User: The target is an EthD domain-containing protein from Sphingobium, and the binder is a nanobody. What site does it address?

Target: MFKLIGLLKKRGDVDFEYFKDYYENKHAPYASEVLPVGRDYRRNYVKRLRVNGVEVDDAFEYDVVTEMWFDDEAGYEKFAAAMANDEIRRNIISDEEKFLDRSKSVIMIVEECGSK

Starting nanobody: QVQLVESGGGPVEAGGSLRLSCAASGRTSSILTMAWFRQAPGKEREFLSVLNLLFGTTSIADSVKGRFTMSRDPAKITVYLQMNGLKPEDTAVYYCAASNVWNYQGGGNSGGYDDWGQGTQVTVSS

Predicted complex (target, then binder):
């Protein structure tokens, strides 16, 4: 299993409900249409911990943890090749800018380990 | 395992130009980020530039902005550092680094890179 993980920050000028609605109903369907997003494409929206009605101060600044699951490196390489197309890449970035703060987001490739 | 090999260093006169390259080999599909650092004798390692291999975006340190440019070969995992207007203060060992993480705000921390080249010496004479 080859995974791409995104720690994504919403734009500061939109609220969380707009952010989630756009991602689920506009961006994710669009990305699934134009990119080989792999076996699975998951968005894990962050719920903030509260203690005694006060939000706990922590360093985690992201609003969603996004996962793309690929069967192997070849699946990921097809995704990367699609992103290398200038038109596709520019359109994806432009759509992300409607709801994401890309400058505060982190992307990573991870090694998944599971329990037996 | 990822191996990084820098090349293109050497002596150069002040005001001259050099182009450094860094070729990655091995398990390169997990690389998202490549960066250039330098270290002058007796100094801390200094961030110069970083490039995202998926989106093609770059960032460059203010200290070299306008003189240094980072780019890549779109066909392979090779990055370049074009250095113009070189000064004696640019004399250093130049290192290439790689990571499986892309972070616009975190690219300058050497601790965020797992793979490093051996370095190439740049010596700028006055």
């Amino acid at each position: 299993m080859f995974k791409l993980i995104g720690l994504l920050k919403k734009r500061g000028d939109v609220d969380f409900e707009y952010f989630k609605d756009y991602y689920e109903n506009k961006h994710a369907p669009y990305a699934s249409e134009v990119l080989p997003v792999g076996r699975d494409y998951r968005r894990n929206y962050v719920k903030r911990l509260r203690v005694n009605g006060v939000e706990v101060d922590d360093a985690f600044e992201y609003d969603v943890v996004t996962e793309m699951w690929f069967d192997d490196e070849a699946g990921y390489e097809k995704f990367a090749a699609a992103m290398a197309n200038d038109e596709i890449r520019r359109n994806i970035i432009s759509d992300e800018e409607k709801f994401l703060d890309r400058s505060k987001s982190v992307i990573m490739i991870v090694e998944e380990c599971g329990s037996k | 395992q990822v191996q990084l090999v820098e090349s293109g260093g050497g002596p150069v006169e002040a005001g001259g130009s050099l182009r450094l390259s860094c070729a990655a080999s091995g398990r390169t599909s997990s690389i998202l980020t490549m960066a250039w650092f330098r270290q002058a004798p007796g100094k801390e390692r200094e961030f110069l530039s970083v490039l995202n291999l998926l989106f093609g975006t770059t960032s460059i340190a203010d200290s070299v902005k306008g003189r240094f440019t980072m780019s890549r070969d779109p066909a392979k995992i090779t990055v370049y550092l074009q250095m113009n207007g070189l000064k004696p203060e640019d004399t250093a060992v130049y290192y290439c680094a790689a990571s499986n993480v892309w972070n616009y705000q975190g690219g300058g921390n050497s601790g965020g890179y797992d793979d490093w080249g051996q370095g190439t010496q740049v010596t700028v004479s006055s």

Reply: The site combines a target strand, including Val106 to Ile109, with helices bearing hydrophobic and charged side chains. All structures and effects on binding here are a prediction model's best guesses, not measurements. Numbering is sequential along each chain, with no antibody scheme.

User: Binder Leu54, in CDR2, rests against target Phe79, Ala80 and Met83. Is Leu54Ile deleterious to binding?

Reply: Yes, it is predicted to be. The mutant cannot be placed reliably. Isoleucine is equally hydrophobic but branches nearer the backbone, so shape probably matters here.

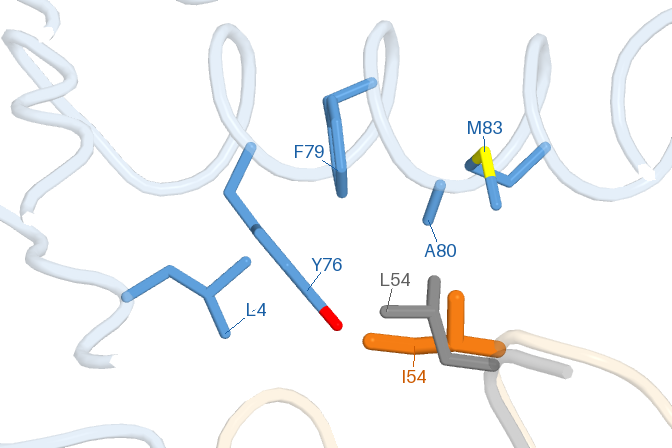
Leu54Ile near target Phe79, Ala80 and Met83, with the old side chain gray, the new one orange and target residues blue. Here and below, any dashes link polar atoms that lie close in one sampled model; only those that persist from model to model count as bonds in the text.

User: Binder Ser30, in CDR1, grazes target Phe2 and Ile109. Which binds more tightly, Ser30Phe or the starting design?

Reply: The mutant, by prediction, so it becomes the working design. Phe30 lies against target Phe2, Ile109 and Glu111, probably covering surface that serine is too small to bury.

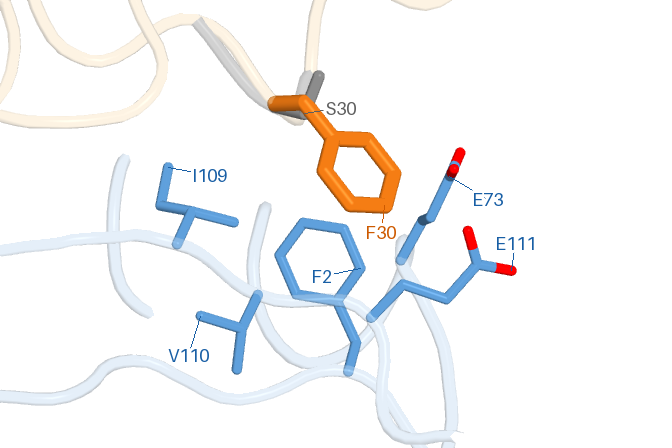
Ser30Phe beside target Phe2, Ile109 and Glu111.

User: Next come Phe55Glu, Gly56Gln and Asn100Leu. Binder Phe55 contacts target Met83, Ile93 and Ile107, Gly56 brushes Arg89, and Asn100 in CDR3 hydrogen-bonds to Ile109's backbone. Better, worse or tie?

Reply: Predicted worse. Glu55 forms a salt bridge with target Arg102, but loses Met83 and Ile107 and approaches the like-charged Glu96. Gln56 meets target Arg89, while Leu100 keeps only the backbone-to-backbone bond. Lost packing and repulsion may contribute, though no change is isolated.

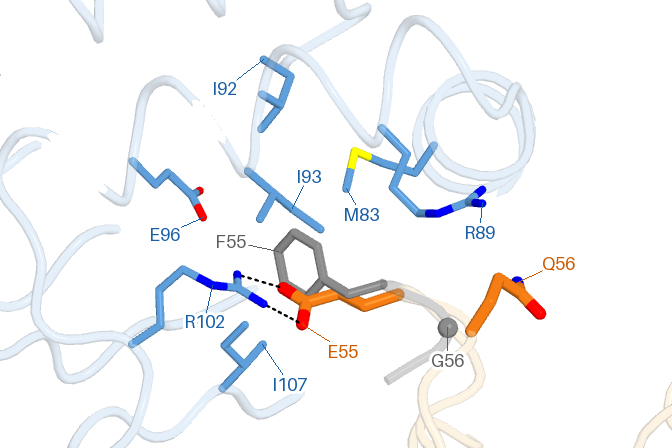
Phe55Glu and Gly56Gln near target Arg89, Ile93, Glu96 and Arg102.

User: Binder Arg27 pairs with target Glu111, Ile31 skims Ile109, and Val101 sits on Met108. Do Arg27Thr, Ile31Leu and Val101Tyr together harm binding?

Reply: Yes, the predicted loss is large, and no dependable pose emerges. Removing a salt bridge or crowding the target strand could be responsible, but there are no contacts to judge by.

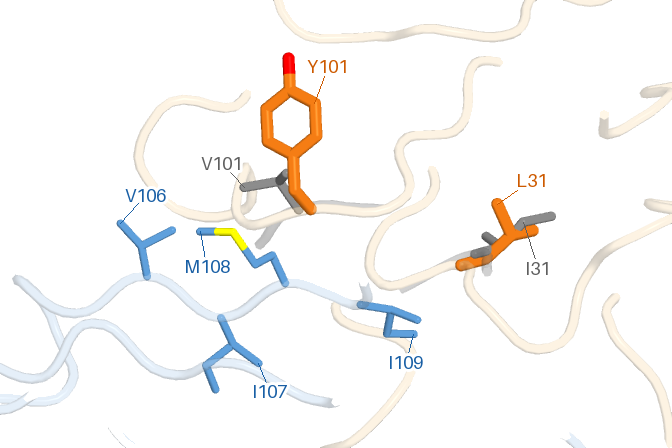
Val101Tyr and Ile31Leu, laid onto the earlier design's pose, beside target Val106 to Ile109.

User: Binder Phe30 covers target Phe2, Ile109 and Glu111, Asn100 bonds to Ile109, and Asn103 touches Val106. How does a mutant with Phe30Arg, Asn100Val and Asn103Ile compare with the working design?

Reply: The working design is expected to bind far more tightly. The mutant's placement is uncertain, leaving the cause unresolved.

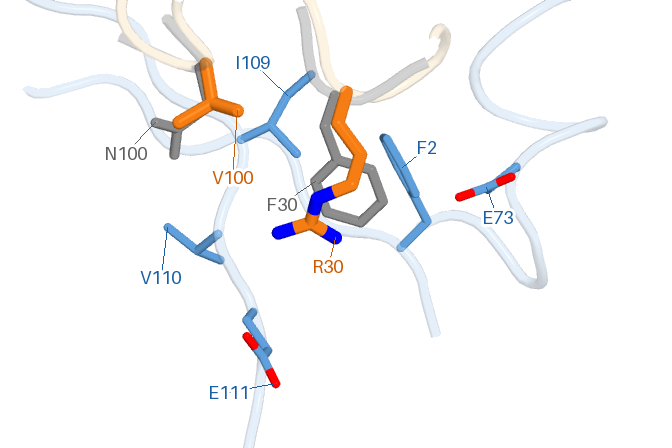
Phe30Arg and Asn100Val near target Phe2, Ile109 and Glu111.

User: Binder Phe55 lies among target Met83, Ile93 and Ile107. Would you tag Phe55Tyr better, worse or tie?

Reply: A predicted tie, so Phe55 stays. Tyrosine preserves that packing, leans on target Arg89 and hydrogen-bonds to Glu96. The new bond may only repay the cost of taking its hydroxyl out of water.

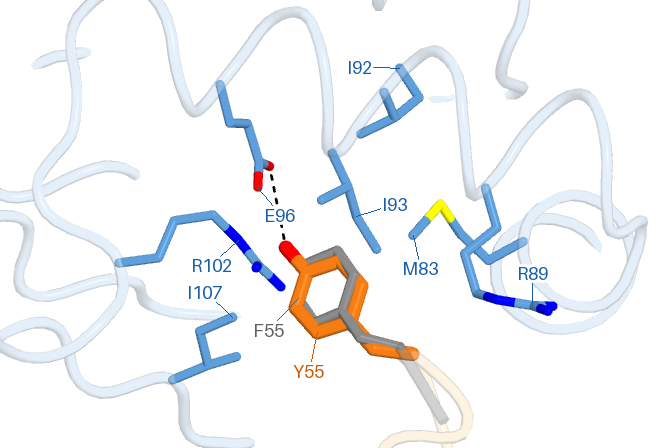
Phe55Tyr among target Met83, Ile93, Glu96 and Ile107.

User: Binder Thr57 only just reaches target Arg102. Is Thr57Glu deleterious?

Reply: No, it is predicted to be advantageous and joins the working design. Glu57 forms a salt bridge with target Arg102, which likely suits its added reach and negative charge. CDR3 also gains contacts, including a backbone bond between binder Tyr104 and target Ser105.

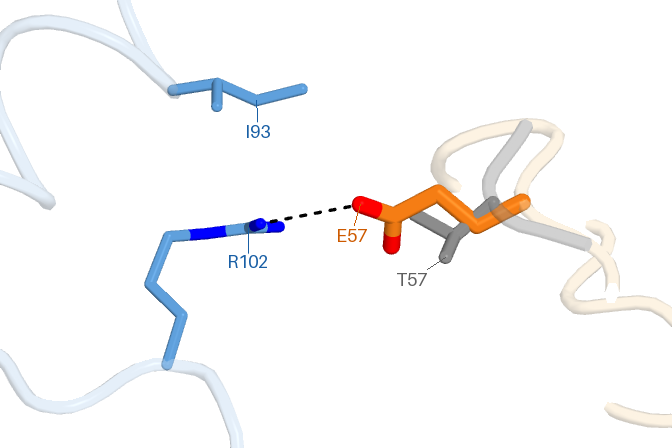
Thr57Glu beside target Ile93 and Arg102.

User: Glu57Tyr replaces that partner of target Arg102. Which binds more tightly, mutant or working design?

Reply: The working design, as modelled. Tyr57 finds no lasting contact, and binder Tyr104 loses its bond to target Ser105. This supports the idea that the salt bridge helps seat the nanobody.

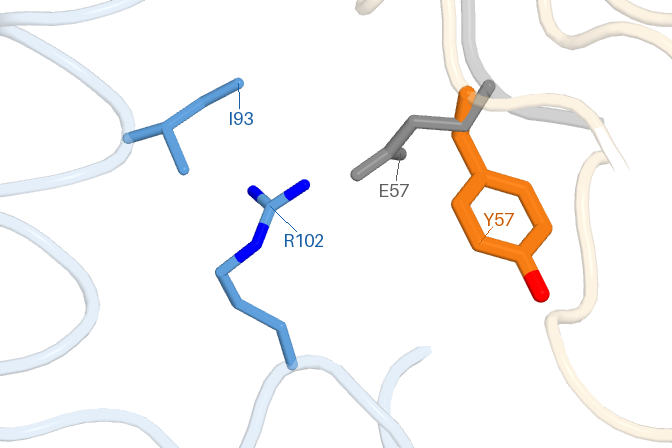
Glu57Tyr beside target Ile93 and Arg102.

User: Consider Phe55Leu, Glu57Gln and Asn103Ile. Binder Phe55 now contacts target Met83, Arg89, Ile93 and Ile107, Glu57 pairs with Arg102, and Asn103 touches Val106. Better, worse or tie?

Reply: Far worse in the prediction. Leu55 makes just a backbone hydrogen bond to target Arg89, Gln57 hydrogen-bonds to Arg102, and Ile103 still meets Val106. Losing both aromatic packing and the charge pair is a plausible cause.

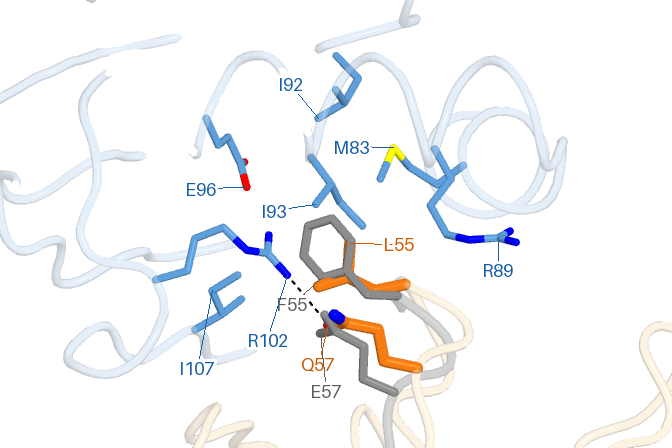
Phe55Leu and Glu57Gln near target Met83, Arg89, Ile93 and Arg102.

User: Binder Ser29 hydrogen-bonds to target Glu73 and Glu77, Trp102 to Ile107, and Tyr104 to Arg102 and Ser105. Is combining Ser29Ile, Trp102Phe and Tyr104Val deleterious?

Reply: Yes, computed binding weakens. Ile29 adds contact with target Tyr76 and Phe102 keeps the backbone bond to Ile107, but the hydrogen bonds from binder positions 29 and 104 disappear. Hydrophobic contact may not make up for them.

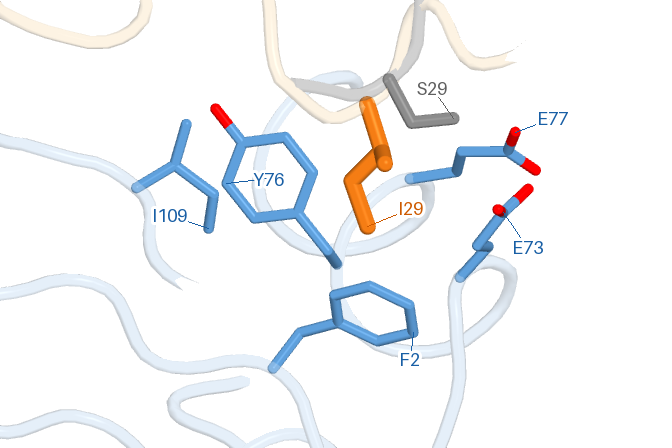
Ser29Ile near target Phe2, Glu73, Tyr76 and Glu77.

User: Binder Leu32 lies across target Ile107, Met108 and Ile109. Does Leu32Tyr or the working design bind more tightly?

Reply: The working design, by a wide predicted margin. Tyr32 reaches target Leu4 but leaves Met108, and binder Phe55 and Trp102 both lose their packing against target Ile107. The larger ring probably disturbs a closely fitted cluster.

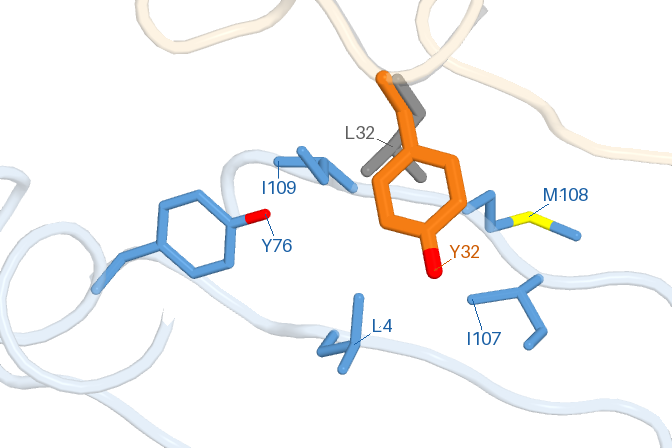
Leu32Tyr near target Leu4, Ile107, Met108 and Ile109.

User: Ser29Glu replaces the serine bonded to target Glu73 and Glu77. Better, worse or tie?

Reply: Worse, by prediction. Glu29 still touches target Phe2 and Glu73 but loses both hydrogen bonds, and Glu73 probably repels its negative charge.

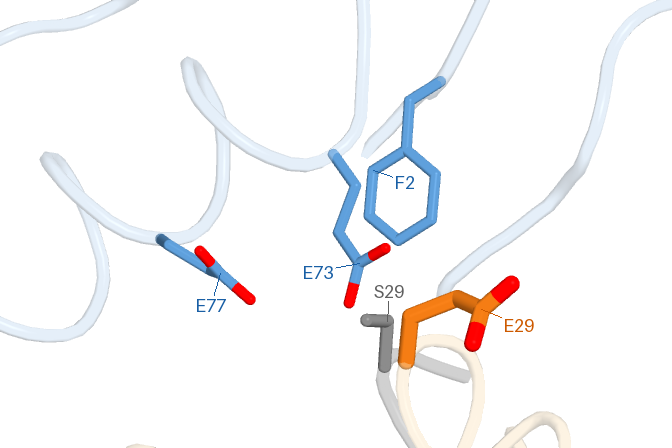
Ser29Glu beside target Phe2, Glu73 and Glu77.

User: Binder Phe55 occupies the patch around target Met83 and Ile93, Gly56 has no steady partner, and Gln105 touches target Lys104. Do Phe55Tyr, Gly56Asn and Gln105Arg harm binding?

Reply: No, predicted binding improves, and all three are carried forward. Tyr55 hydrogen-bonds to target Glu96, Asn56 rests on Arg89, and Arg105 forms a salt bridge with Glu61. Binder Arg27 also pairs with target Glu73. The earlier tie for Phe55Tyr suggests that the other changes contribute, but their shares are unknown.

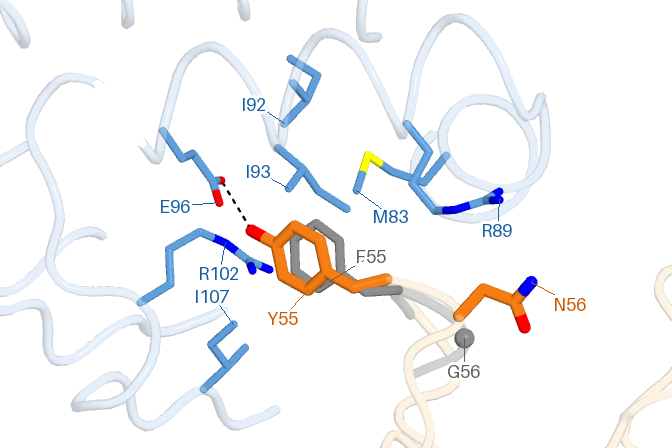
Phe55Tyr and Gly56Asn near target Met83, Arg89, Ile93 and Glu96.

User: Binder Asn100 bonds to target Ile109 through both backbone and side chain. Which binds more tightly, Asn100Pro or the working design?

Reply: Neither; the predictions look equivalent, and Asn100 stays. Proline keeps the backbone bond, presumably through its carbonyl, so the side-chain bond seems dispensable.

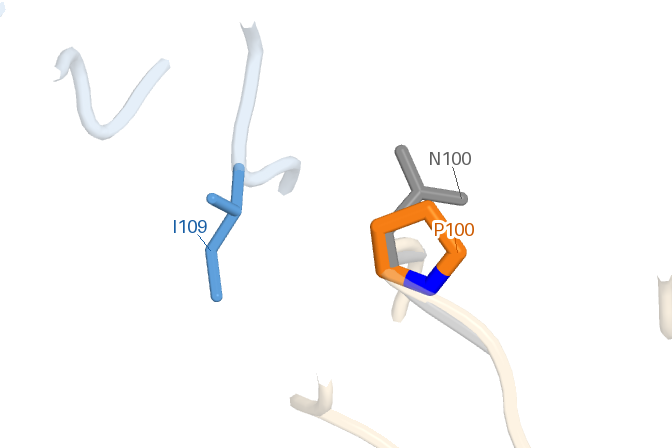
Asn100Pro beside target Ile109.

User: Take Leu32Gln, Asn103Pro and Tyr104Asn. Binder Leu32 covers target Ile107 to Ile109, Asn103 meets Val106, and Tyr104 contacts Arg102, Ser103 and Ser105. Better, worse or tie?

Reply: Predicted far worse. Pro103 retains target Val106, but Gln32 makes only glancing contacts and Asn104 holds none steadily. The mutant probably suffers from weakening two anchors at once.

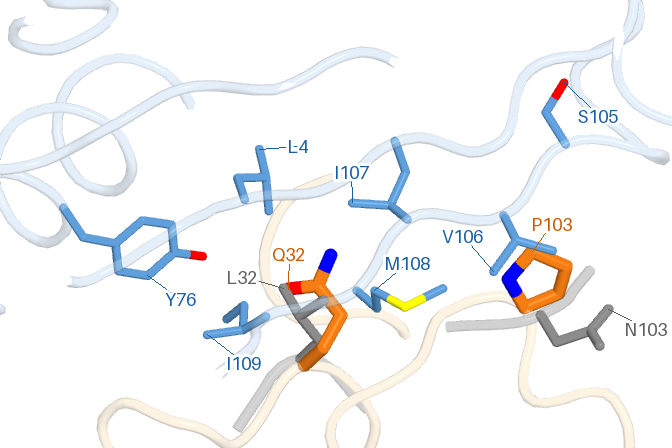
Leu32Gln and Asn103Pro near target Leu4, Tyr76 and Val106 to Ile109.

User: Binder Leu32 and Asn100 both contact target Ile109, while Tyr55 touches Met83, Ile93, Glu96 and Ile107. Are Leu32Tyr, Tyr55Asp and Asn100Lys deleterious together?

Reply: Yes, severely so in the prediction, with no trustworthy pose. Leu32Tyr is already unfavorable alone, and Asp55 would likely trade ring packing for repulsion from target Glu96.

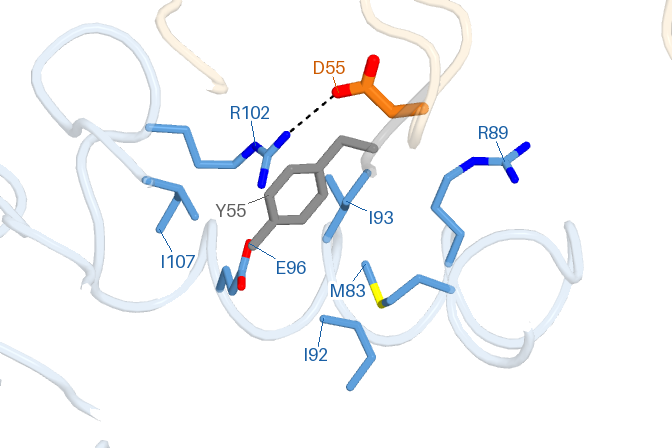
Tyr55Asp among target Met83, Ile93, Glu96 and Ile107.

User: Binder Phe30 contacts target Phe2, Ile109 and Glu111, Asn100 bonds to Ile109, and Trp102 both bonds to and leans on Ile107. Which binds more tightly, the working design or a mutant with Phe30Leu, Asn100Pro and Trp102Leu?

Reply: The mutant is predicted to, and becomes the working design. Leu30 keeps only target Phe2, while Pro100 and Leu102 preserve their backbone bonds. Binder Leu54 gains target Ile107 and loses Ala80. These contacts do not readily explain the gain.

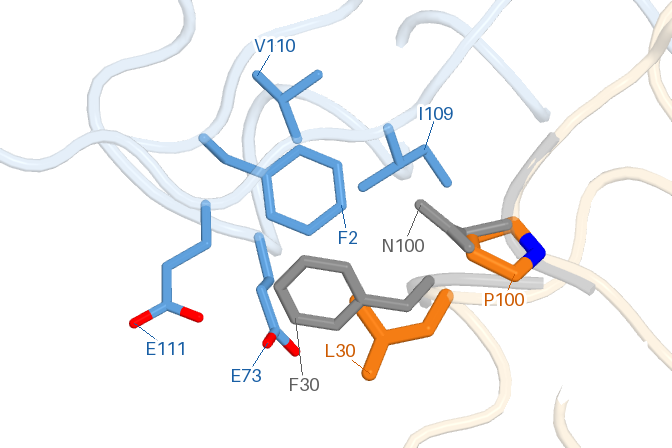
Phe30Leu and Asn100Pro near target Phe2, Ile109 and Glu111.

User: Binder Pro100 shares a backbone bond with target Ile109. Is Pro100Asp better, worse or a tie?

Reply: Far worse, as computed. That bond survives, but binder Tyr104 loses target Ser105, and binder Arg105 loses a hydrogen bond to target Tyr62. Since the similarly sized asparagine is tolerated, the negative charge may be what unsettles CDR3.

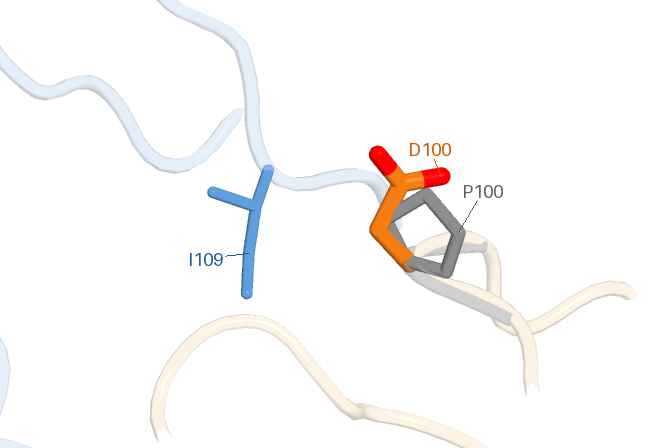
Pro100Asp beside target Ile109.

User: Which design comes out best overall?

Reply: The one carrying Ser30Leu, Phe55Tyr, Gly56Asn, Thr57Glu, Asn100Pro, Trp102Leu and Gln105Arg. It is predicted to bind far better than the start, with a confidently modelled interface.

Final nanobody: QVQLVESGGGPVEAGGSLRLSCAASGRTSLILTMAWFRQAPGKEREFLSVLNLLYNETSIADSVKGRFTMSRDPAKITVYLQMNGLKPEDTAVYYCAASPVLNYRGGGNSGGYDDWGQGTQVTVSS

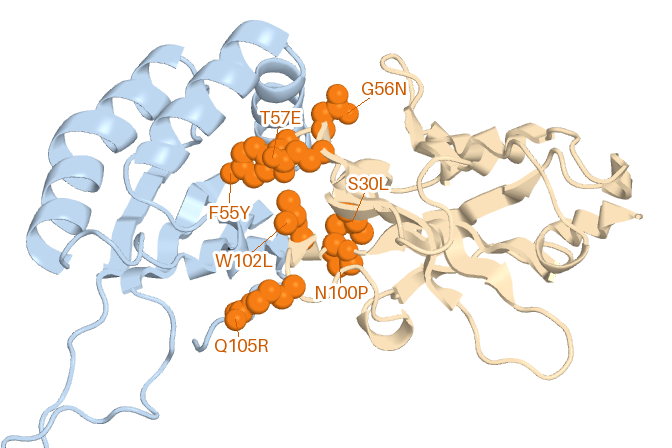
The whole final complex, with the target pale blue, the binder pale orange and side chains that differ from the start as orange spheres.

User: What does this target want from a binder?

Reply: The predictions favor a closely fitted hydrophobic center: binder Leu32 on target Ile107 to Ile109, Leu54 on Phe79 and Met83, and an aromatic ring at position 55 against Met83 and Ile93. CDR3 pairs with the target backbone through positions 100, 102 and 104. Asparagine or proline suits 100, leucine can serve at 102, and tyrosine appears valuable at 104. At binder position 30, a hydrophobic side chain covering target Phe2 is favored.

Around that center, they favor complementary polar groups: binder Ser29 by target Glu73, and Glu57 opposite target Arg102. Binder Asn56 on target Arg89 and Arg105 opposite target Glu61 are supported only in combination.

They argue against isoleucine at binder position 54, tyrosine at 32 or 57, and acidic side chains at 29, 100 and probably 55.